# Side-chain changes in a minibinder for a FUR family regulator

The target was a FUR family transcriptional regulator from Lachnospiraceae, or possibly one domain of that protein. The binder was an 80-residue minibinder.

Target sequence: MSSEQVIDRLKDNGCRITKQRRLIVDVIMGNDHSSCKDIYYQVMAKDKTVGMATVYRMIRVLEDIGVVNRIDMIEINNE

Starting design: QPPFGPNSFDIVIRFDGPDFEKKLAEAVAIVEQAAKDVGVKAASAPVKGDPRAMRVSFATDDDATMNKIFKRAFELHDAQ

Backbone model:
Amino acid sequence: MSSEQVIDRLKDNGCRITKQRRLIVDVIMGNDHSSCKDIYYQVMAKDKTVGMATVYRMIRVLEDIGVVNRIDMIEINNE
Amino acid sequence: QPPFGPNSFDIVIRFDGPDFEKKLAEAVAIVEQAAKDVGVKAASAPVKGDPRAMRVSFATDDDATMNKIFKRAFELHDAQ
């Protein structure tokens, strides 16, 4: 599924699309096996104002609409 | 159902490996300690139907507060 298809599904589910939310989607869809922590660090490298809670909320939304499978919240051990 | 009502932030911690029970216990302990260090109540509960997961609820819905908890959790993890 492409990032643009994901954005369309988010809009169809009543989500307002911000620049930060689009960035998070782009990072998530560009990764095959990433934890929430890895996604957060990749997002933060591009926009330092994005916090972990914002990333986590978006991951949960994507999981709820069936775009992504469950993603670990905090990796204590390595992947 | 969240233990702190609608003004909470819930996470799910999950491990699929053979050591999942130990890794879950360690991860839950770290995030609960991080919440305590920030001054936020936390509670954990099993996820129904998933023995490899735990839900942790935090008595805050404020993203800035949750970001402090996550940062503290990473610090605690790295100190081990």

The site on the target had a helical part, including Lys37, Tyr40, Tyr41, Met52, Ala53, Tyr56 and Arg57, and a loop part, including Gly51 and much of the stretch from Arg70 to Asn78. The binder faced it mainly with its first strand and two helices. All structures and binding effects here were computed, not measured, and may be mistaken.

Each variant was made from the working design, meaning the best one up to that point, and was compared with it.

## 1. Phe70Tyr

Binder Phe70, in the second helix, lay against target Met52, Ala53 and Met73. Changing it to tyrosine added a hydroxyl to the ring. Predicted affinity fell, and the change was dropped. The variant could not be placed reliably on the target, so its contacts were unknown. One plausible reason is that burying a hydroxyl among nonpolar side chains costs energy unless it finds a hydrogen-bond partner.

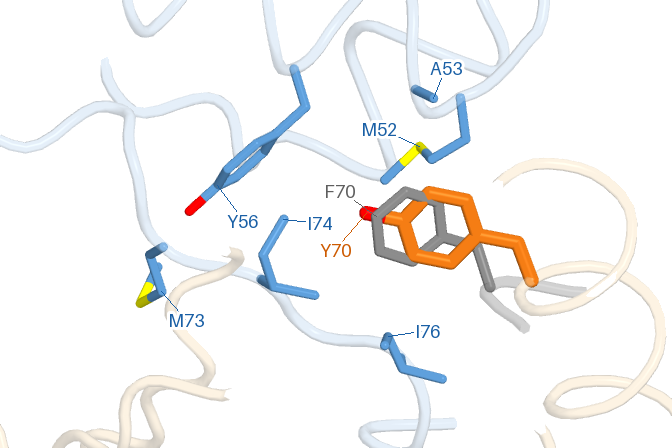
Phe70Tyr is shown with the old side chain in gray, the new one in orange, and target residues, including Met52, Ala53 and Met73, in blue. Throughout, dashed lines are the polar contacts of just the one model drawn; the description keeps to bonds found in a majority of the models.

## 2. Asn67His

Histidine replaced binder Asn67, a second-helix residue that touched target Gly51 and hydrogen-bonded to the backbone of target Met52 and Ala53. The change was expected to reduce affinity, so Asn67 stayed. No dependable model of the complex emerged. Hydrogen bonds to a backbone demand a particular distance and angle, and a histidine ring, although polar, probably could not reproduce the geometry of the small amide.

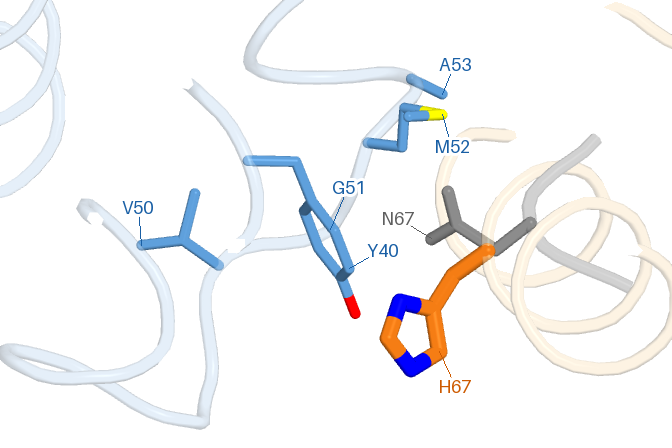
Asn67His is shown with target Gly51, Met52 and Ala53.

## 3. Phe70Leu

This variant put leucine in place of binder Phe70, whose ring met target Met52, Ala53 and Met73. It was predicted to diminish binding and was set aside. Its position on the target was uncertain. Leucine is nonpolar but smaller and not flat, so this result and the tyrosine result together suggested a preference for the shape of a plain aromatic ring.

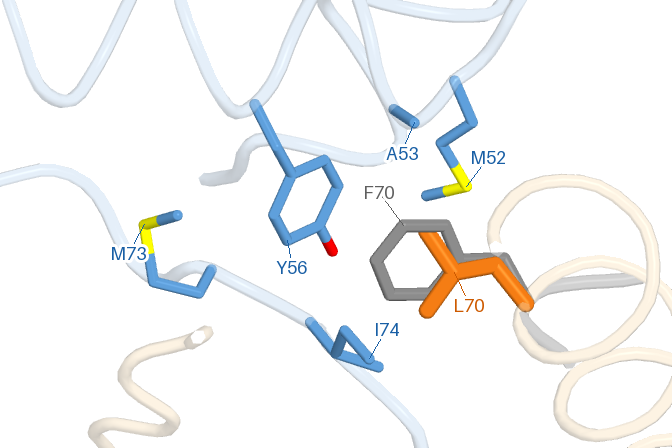
Phe70Leu appears among target Met52, Ala53, Tyr56 and Met73.

## 4. Pro18Lys and Ile30Leu

Two binder changes came together: Pro18Lys, at a loop position with no lasting target contact, and Ile30Leu, at a first-helix position that grazed target Ile76. Predicted affinity rose sharply, and both changes entered the working design.

Lys18 also made no lasting contact, and Leu30 only brushed target Ile74. Elsewhere, binder Lys23 and Glu26 now rested on target Ile76 and binder Phe74 reached target Tyr41, while binder Phe70 lost target Ala53. The changes may have let the helices settle differently against the target. Their own contacts did not explain the gain, and neither could be credited alone.

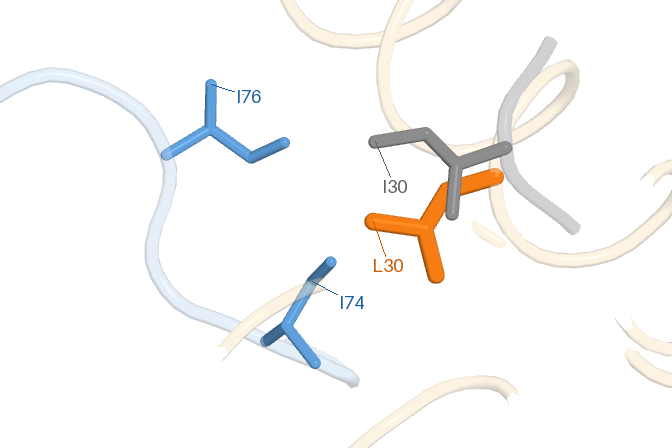
Ile30Leu is shown with target Ile74 and Ile76.

## 5. Asn67Trp and Asp78Met

In the binder's second helix, tryptophan replaced Asn67, which bonded to the backbone of target Met52 and Ala53. Methionine replaced binder Asp78, which formed a salt bridge with target Lys37 and a hydrogen bond with target Tyr41. The pair was expected to reduce affinity greatly and was not kept. No reliable bound arrangement was found. Both changes exchanged a short polar group for a larger, mostly nonpolar one, probably sacrificing those bonds, though their separate costs were unknown.

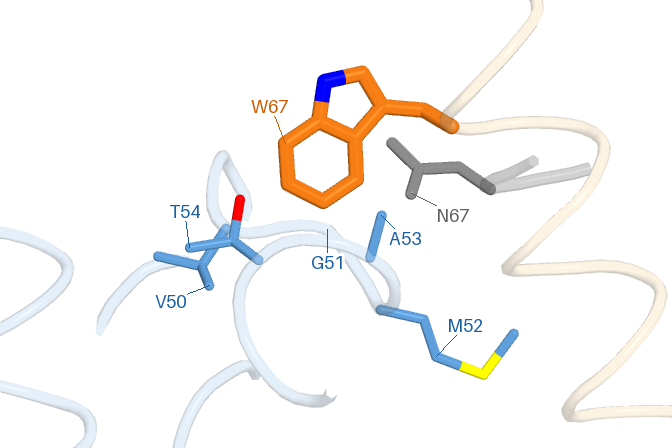
Asn67Trp is drawn with target Gly51, Met52, Ala53 and Thr54.

## 6. Phe15Asn and Leu30Ala

Binder Phe15, a loop residue lying against target Asp72 and Ile76, became asparagine. Binder Leu30, in light contact with target Ile74, became alanine. Predicted affinity fell steeply, and the working design stood.

Asn15 only skimmed target Glu75 and Asn77, and Ala30 had no persistent contact. Binder Glu26 lost target Ile76, binder His77 lost its hydrogen bond to the backbone of target Glu75, and binder Asp16 came near the similarly charged target Asp72. Binder Phe9 did gain target Arg57. Removing so much nonpolar bulk likely loosened the fit along the target loop, but either change could have been responsible.

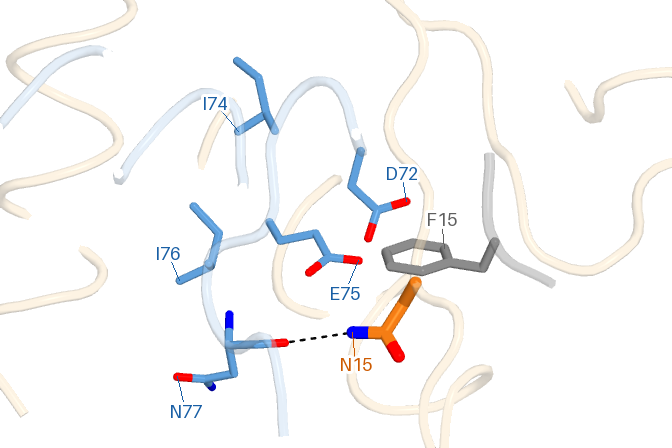
Phe15Asn is shown with target Asp72, Glu75, Ile76 and Asn77.

## 7. Phe74Arg

Arginine replaced binder Phe74, a second-helix residue surrounded by target Lys37, Tyr40, Tyr41, Met52, Met73 and Ile74. This was predicted to diminish binding severely, so phenylalanine was retained. The variant had no trustworthy placement on the target. A flexible, positively charged side chain was probably a poor match for a largely nonpolar pocket with a lysine at its edge.

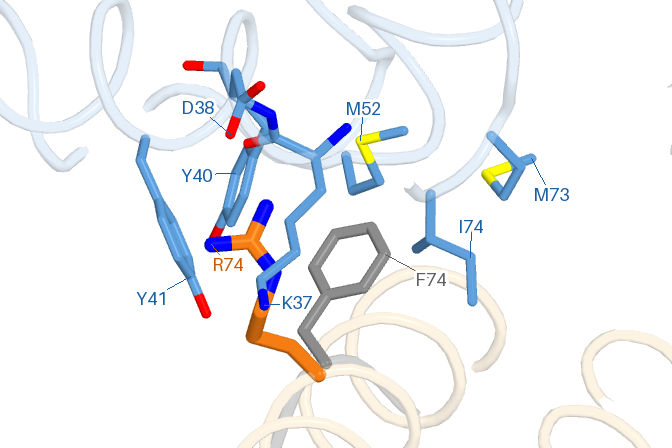
Phe74Arg is laid onto the earlier design's pose, with target Lys37, Tyr40, Tyr41, Met52 and Met73.

## 8. Phe15Val

Binder Phe15, the loop residue touching target Asp72 and Ile76, was changed by itself to valine. A large drop in predicted affinity followed, and the change was discarded. Val15 still met target Ile76 but no longer reached target Asp72, and binder Glu26 lost its contact with target Ile76. Nonpolar character alone thus seemed insufficient here; the reach and breadth of the ring probably mattered too.

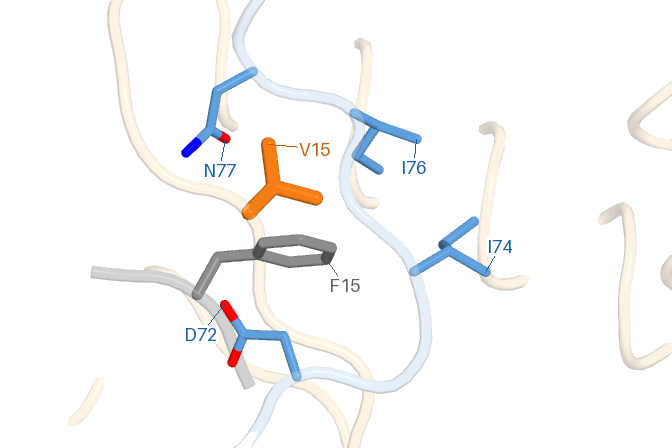
Phe15Val appears with target Asp72, Ile74 and Ile76.

## 9. Phe74Leu

Leucine took the place of binder Phe74, whose ring spanned from target Lys37, Tyr40 and Tyr41 to target Met52, Met73 and Ile74. The change was expected to reduce affinity markedly and was not carried forward. The modelled complex was too uncertain to give contacts. Because leucine is uncharged, charge could not account for both results at this position. Loss of the aromatic ring was the likelier common cause.

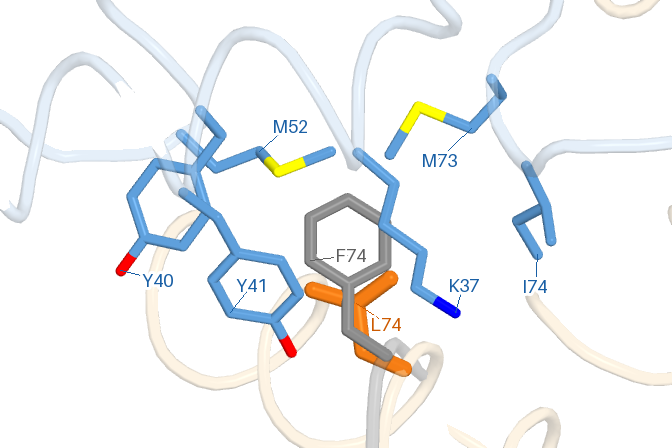
Phe74Leu is shown among target Lys37, Tyr40, Tyr41, Met52 and Met73.

## 10. Phe15Ile and Phe70Leu

Isoleucine replaced binder Phe15, which touched target Asp72 and Ile76, and leucine replaced binder Phe70, which touched target Met52 and Met73. Predicted affinity fell a long way, and both phenylalanines stayed. How this variant would sit on the target was unresolved. The result agreed with the earlier single changes that removed these rings, although it did not show how the loss was divided.

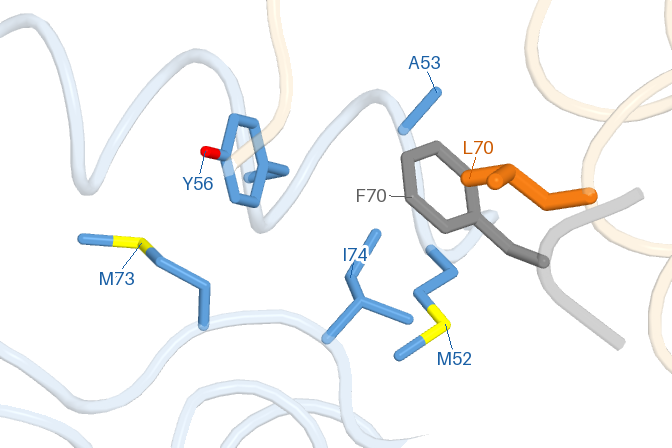
Phe70Leu is drawn with target Met52, Tyr56, Met73 and Ile74.

## 11. Glu26Lys

Binder Glu26, in the first helix, rested on target Ile76. Changing it to lysine reversed its charge. This was predicted to boost binding, and Lys26 joined the working design.

The lysine kept the contact with target Ile76 and added a hydrogen bond to target Asn78, while binder Ala27 also came against target Ile76. Lysine has a long hydrocarbon stem and a tip that donates hydrogen bonds, which probably suited a spot with both a nonpolar and a polar neighbor.

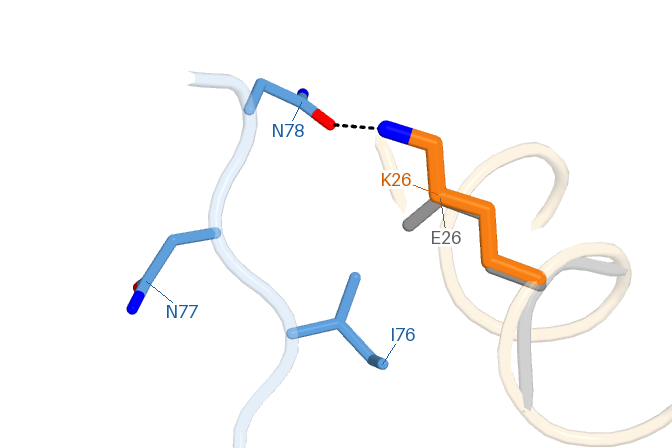
Glu26Lys is shown with target Ile76, Asn77 and Asn78.

## 12. Lys23Leu and Lys26Thr

In the binder's first helix, Lys23 became leucine and Lys26 became threonine. Both lysines had touched target Ile76, and Lys26 had also bonded to target Asn78. The variant was expected to reduce affinity, so the lysines were kept.

Both new residues still touched target Ile76, but the hydrogen bond was gone, as was binder Ala27's contact with target Ile76. Threonine may have been too short to reach target Asn78, and it is also less favorable in helices. A cost from Lys23Leu could not be excluded.

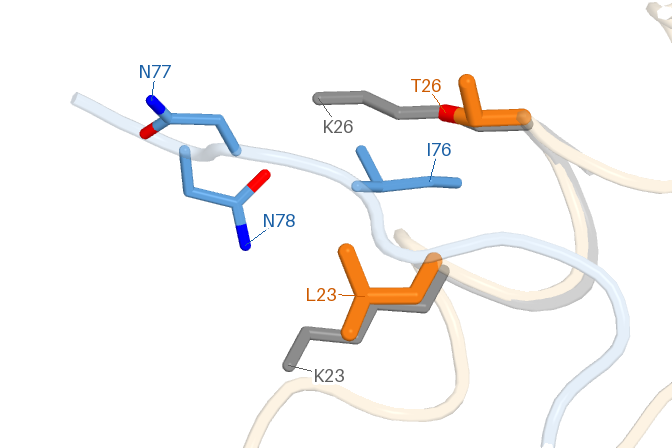
Lys23Leu and Lys26Thr appear with target Ile76, Asn77 and Asn78.

## 13. Ile13Leu

Binder Ile13, in the first strand, made only glancing contact with target Arg70 and was changed to its isomer, leucine. Predicted affinity was essentially unchanged, and the working design kept Ile13. Leu13 lay against target Met73. The exchange may simply have traded one modest interaction for another, since the new contact brought no net predicted gain.

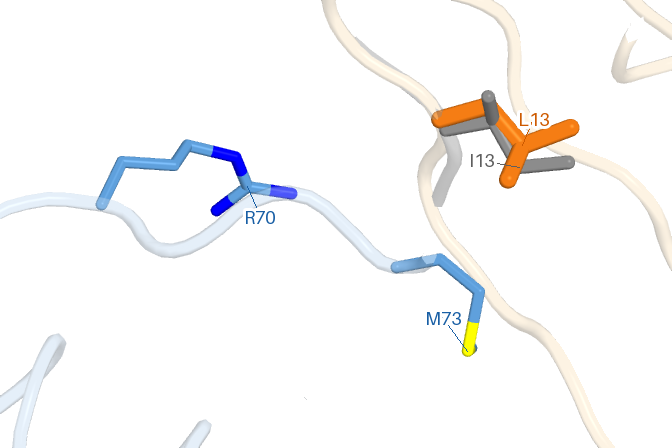
Ile13Leu is shown with target Arg70 and Met73.

## 14. Lys26Gln

Glutamine replaced binder Lys26, which touched target Ile76 and hydrogen-bonded to target Asn78. Predicted affinity held about level, and Lys26 remained.

Gln26 preserved both interactions, although binder Ala27 lost target Ile76. A positive charge therefore seemed unnecessary. Lysine and glutamine both reached target Asn78, whereas glutamate and threonine did not, suggesting that this position suited a long side chain able to donate a hydrogen bond.

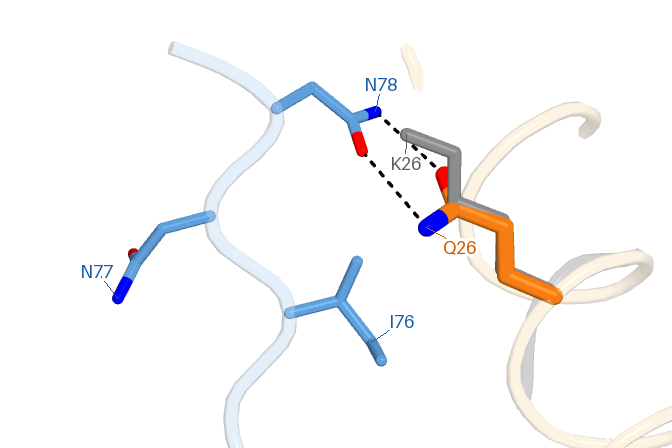
Lys26Gln is drawn with target Ile76, Asn77 and Asn78.

## 15. Asp78Ser

Binder Asp78, with its salt bridge to target Lys37 and hydrogen bond to target Tyr41, was changed to serine. This was predicted to diminish binding greatly and was not adopted.

Ser78 made no lasting target contact, and binder Phe74 lost target Tyr41. Serine is shorter and uncharged, so it probably could not replace the carboxylate. The aspartate may also have helped hold target Tyr41 against the binder's nearby ring.

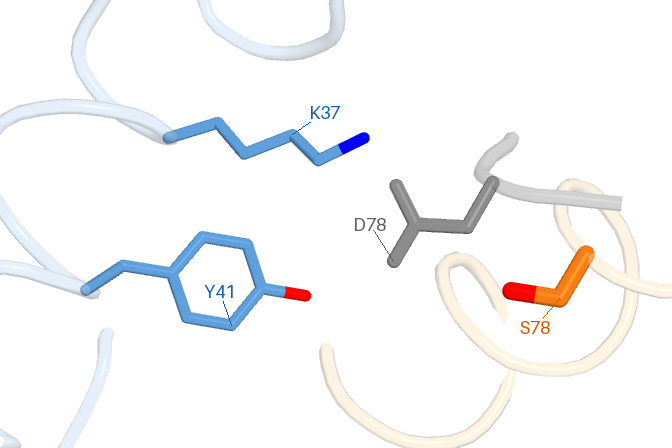
Asp78Ser is shown with target Lys37 and Tyr41.

## 16. Val31Phe

Binder Val31, a first-helix residue with no persistent target contact, became phenylalanine. The change was expected to enhance affinity and was taken into the working design.

Phe31 reached target Met73, and binder Lys23 gained a contact with target Asn78. The larger side chain probably filled space that valine had left open. Methionine's flexible, sulfur-containing side chain generally fits well against an aromatic ring.

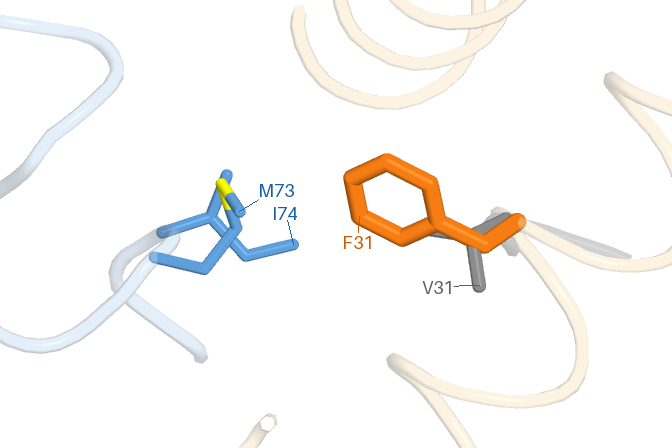
Val31Phe appears with target Met73 and Ile74.

## 17. Phe74Leu

With Phe31 now in the binder, leucine again replaced Phe74, which still touched target Lys37, Tyr40, Tyr41, Met52, Met73 and Ile74. Predicted affinity fell sharply, and Phe74 was retained.

Leu74 kept only target Lys37. Binder Ala27 lost target Ile74, while binder Phe9 gained target Arg57 and binder Phe70 gained target Ala53. Leucine was apparently too small to span the pocket, and the added ring at binder position 31 did not make up for it.

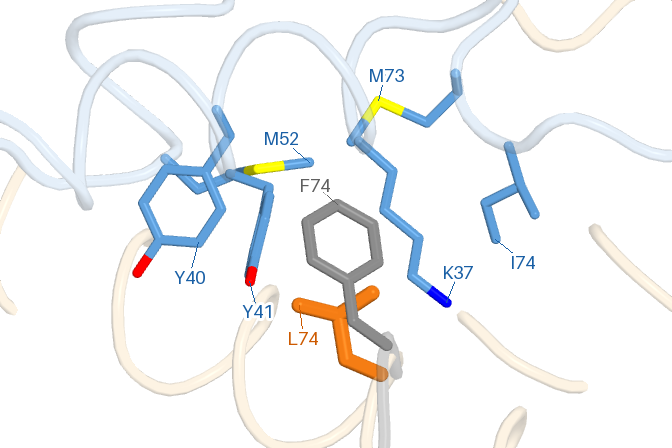
Phe74Leu is drawn with target Lys37, Tyr40, Tyr41, Met52, Met73 and Ile74.

## The resulting design and what the predictions favored

The best design was variant 16, which carried Pro18Lys, Glu26Lys, Ile30Leu and Val31Phe. Its predicted affinity was far above that of the starting design, and its interface was modelled with confidence.

Final design: QPPFGPNSFDIVIRFDGKDFEKKLAKAVALFEQAAKDVGVKAASAPVKGDPRAMRVSFATDDDATMNKIFKRAFELHDAQ

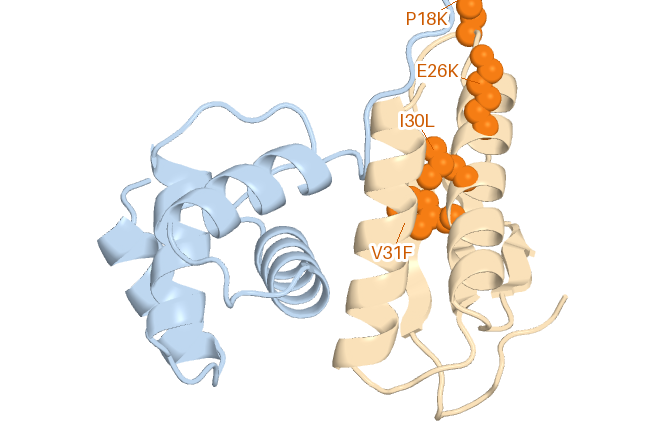
The whole final complex is shown with the target in pale blue, the binder in pale orange, and side chains that differ from the start as orange spheres.

The predictions favored a binder that covered this target's nonpolar surface with aromatic rings. Binder Phe74 bridged the target's helices and loop, binder Phe70 and Phe31 met target Met73, and binder Phe15 lay against target Ile76.

Around those rings, they favored specific polar partners: binder Asn67 for the backbone of target Met52 and Ala53, binder Asp78 for target Lys37 and Tyr41, and lysine or glutamine at binder position 26 for target Asn78. Binder Lys18 and Leu30 were favored as a pair despite little direct contact. Other modelled interactions, including the backbone hydrogen bond between binder Val12 and target Tyr56 and the salt bridge between binder Asp63 and target Arg57, involved positions that were never varied, so their importance remained untested.

The changes to avoid, on these predictions, were smaller aliphatic residues at binder positions 15, 70 and 74, tyrosine at 70, arginine at 74, bulkier residues at 67, and loss of the carboxylate at 78. At those positions, shape and reach appeared to matter as well as whether a side chain was polar or nonpolar.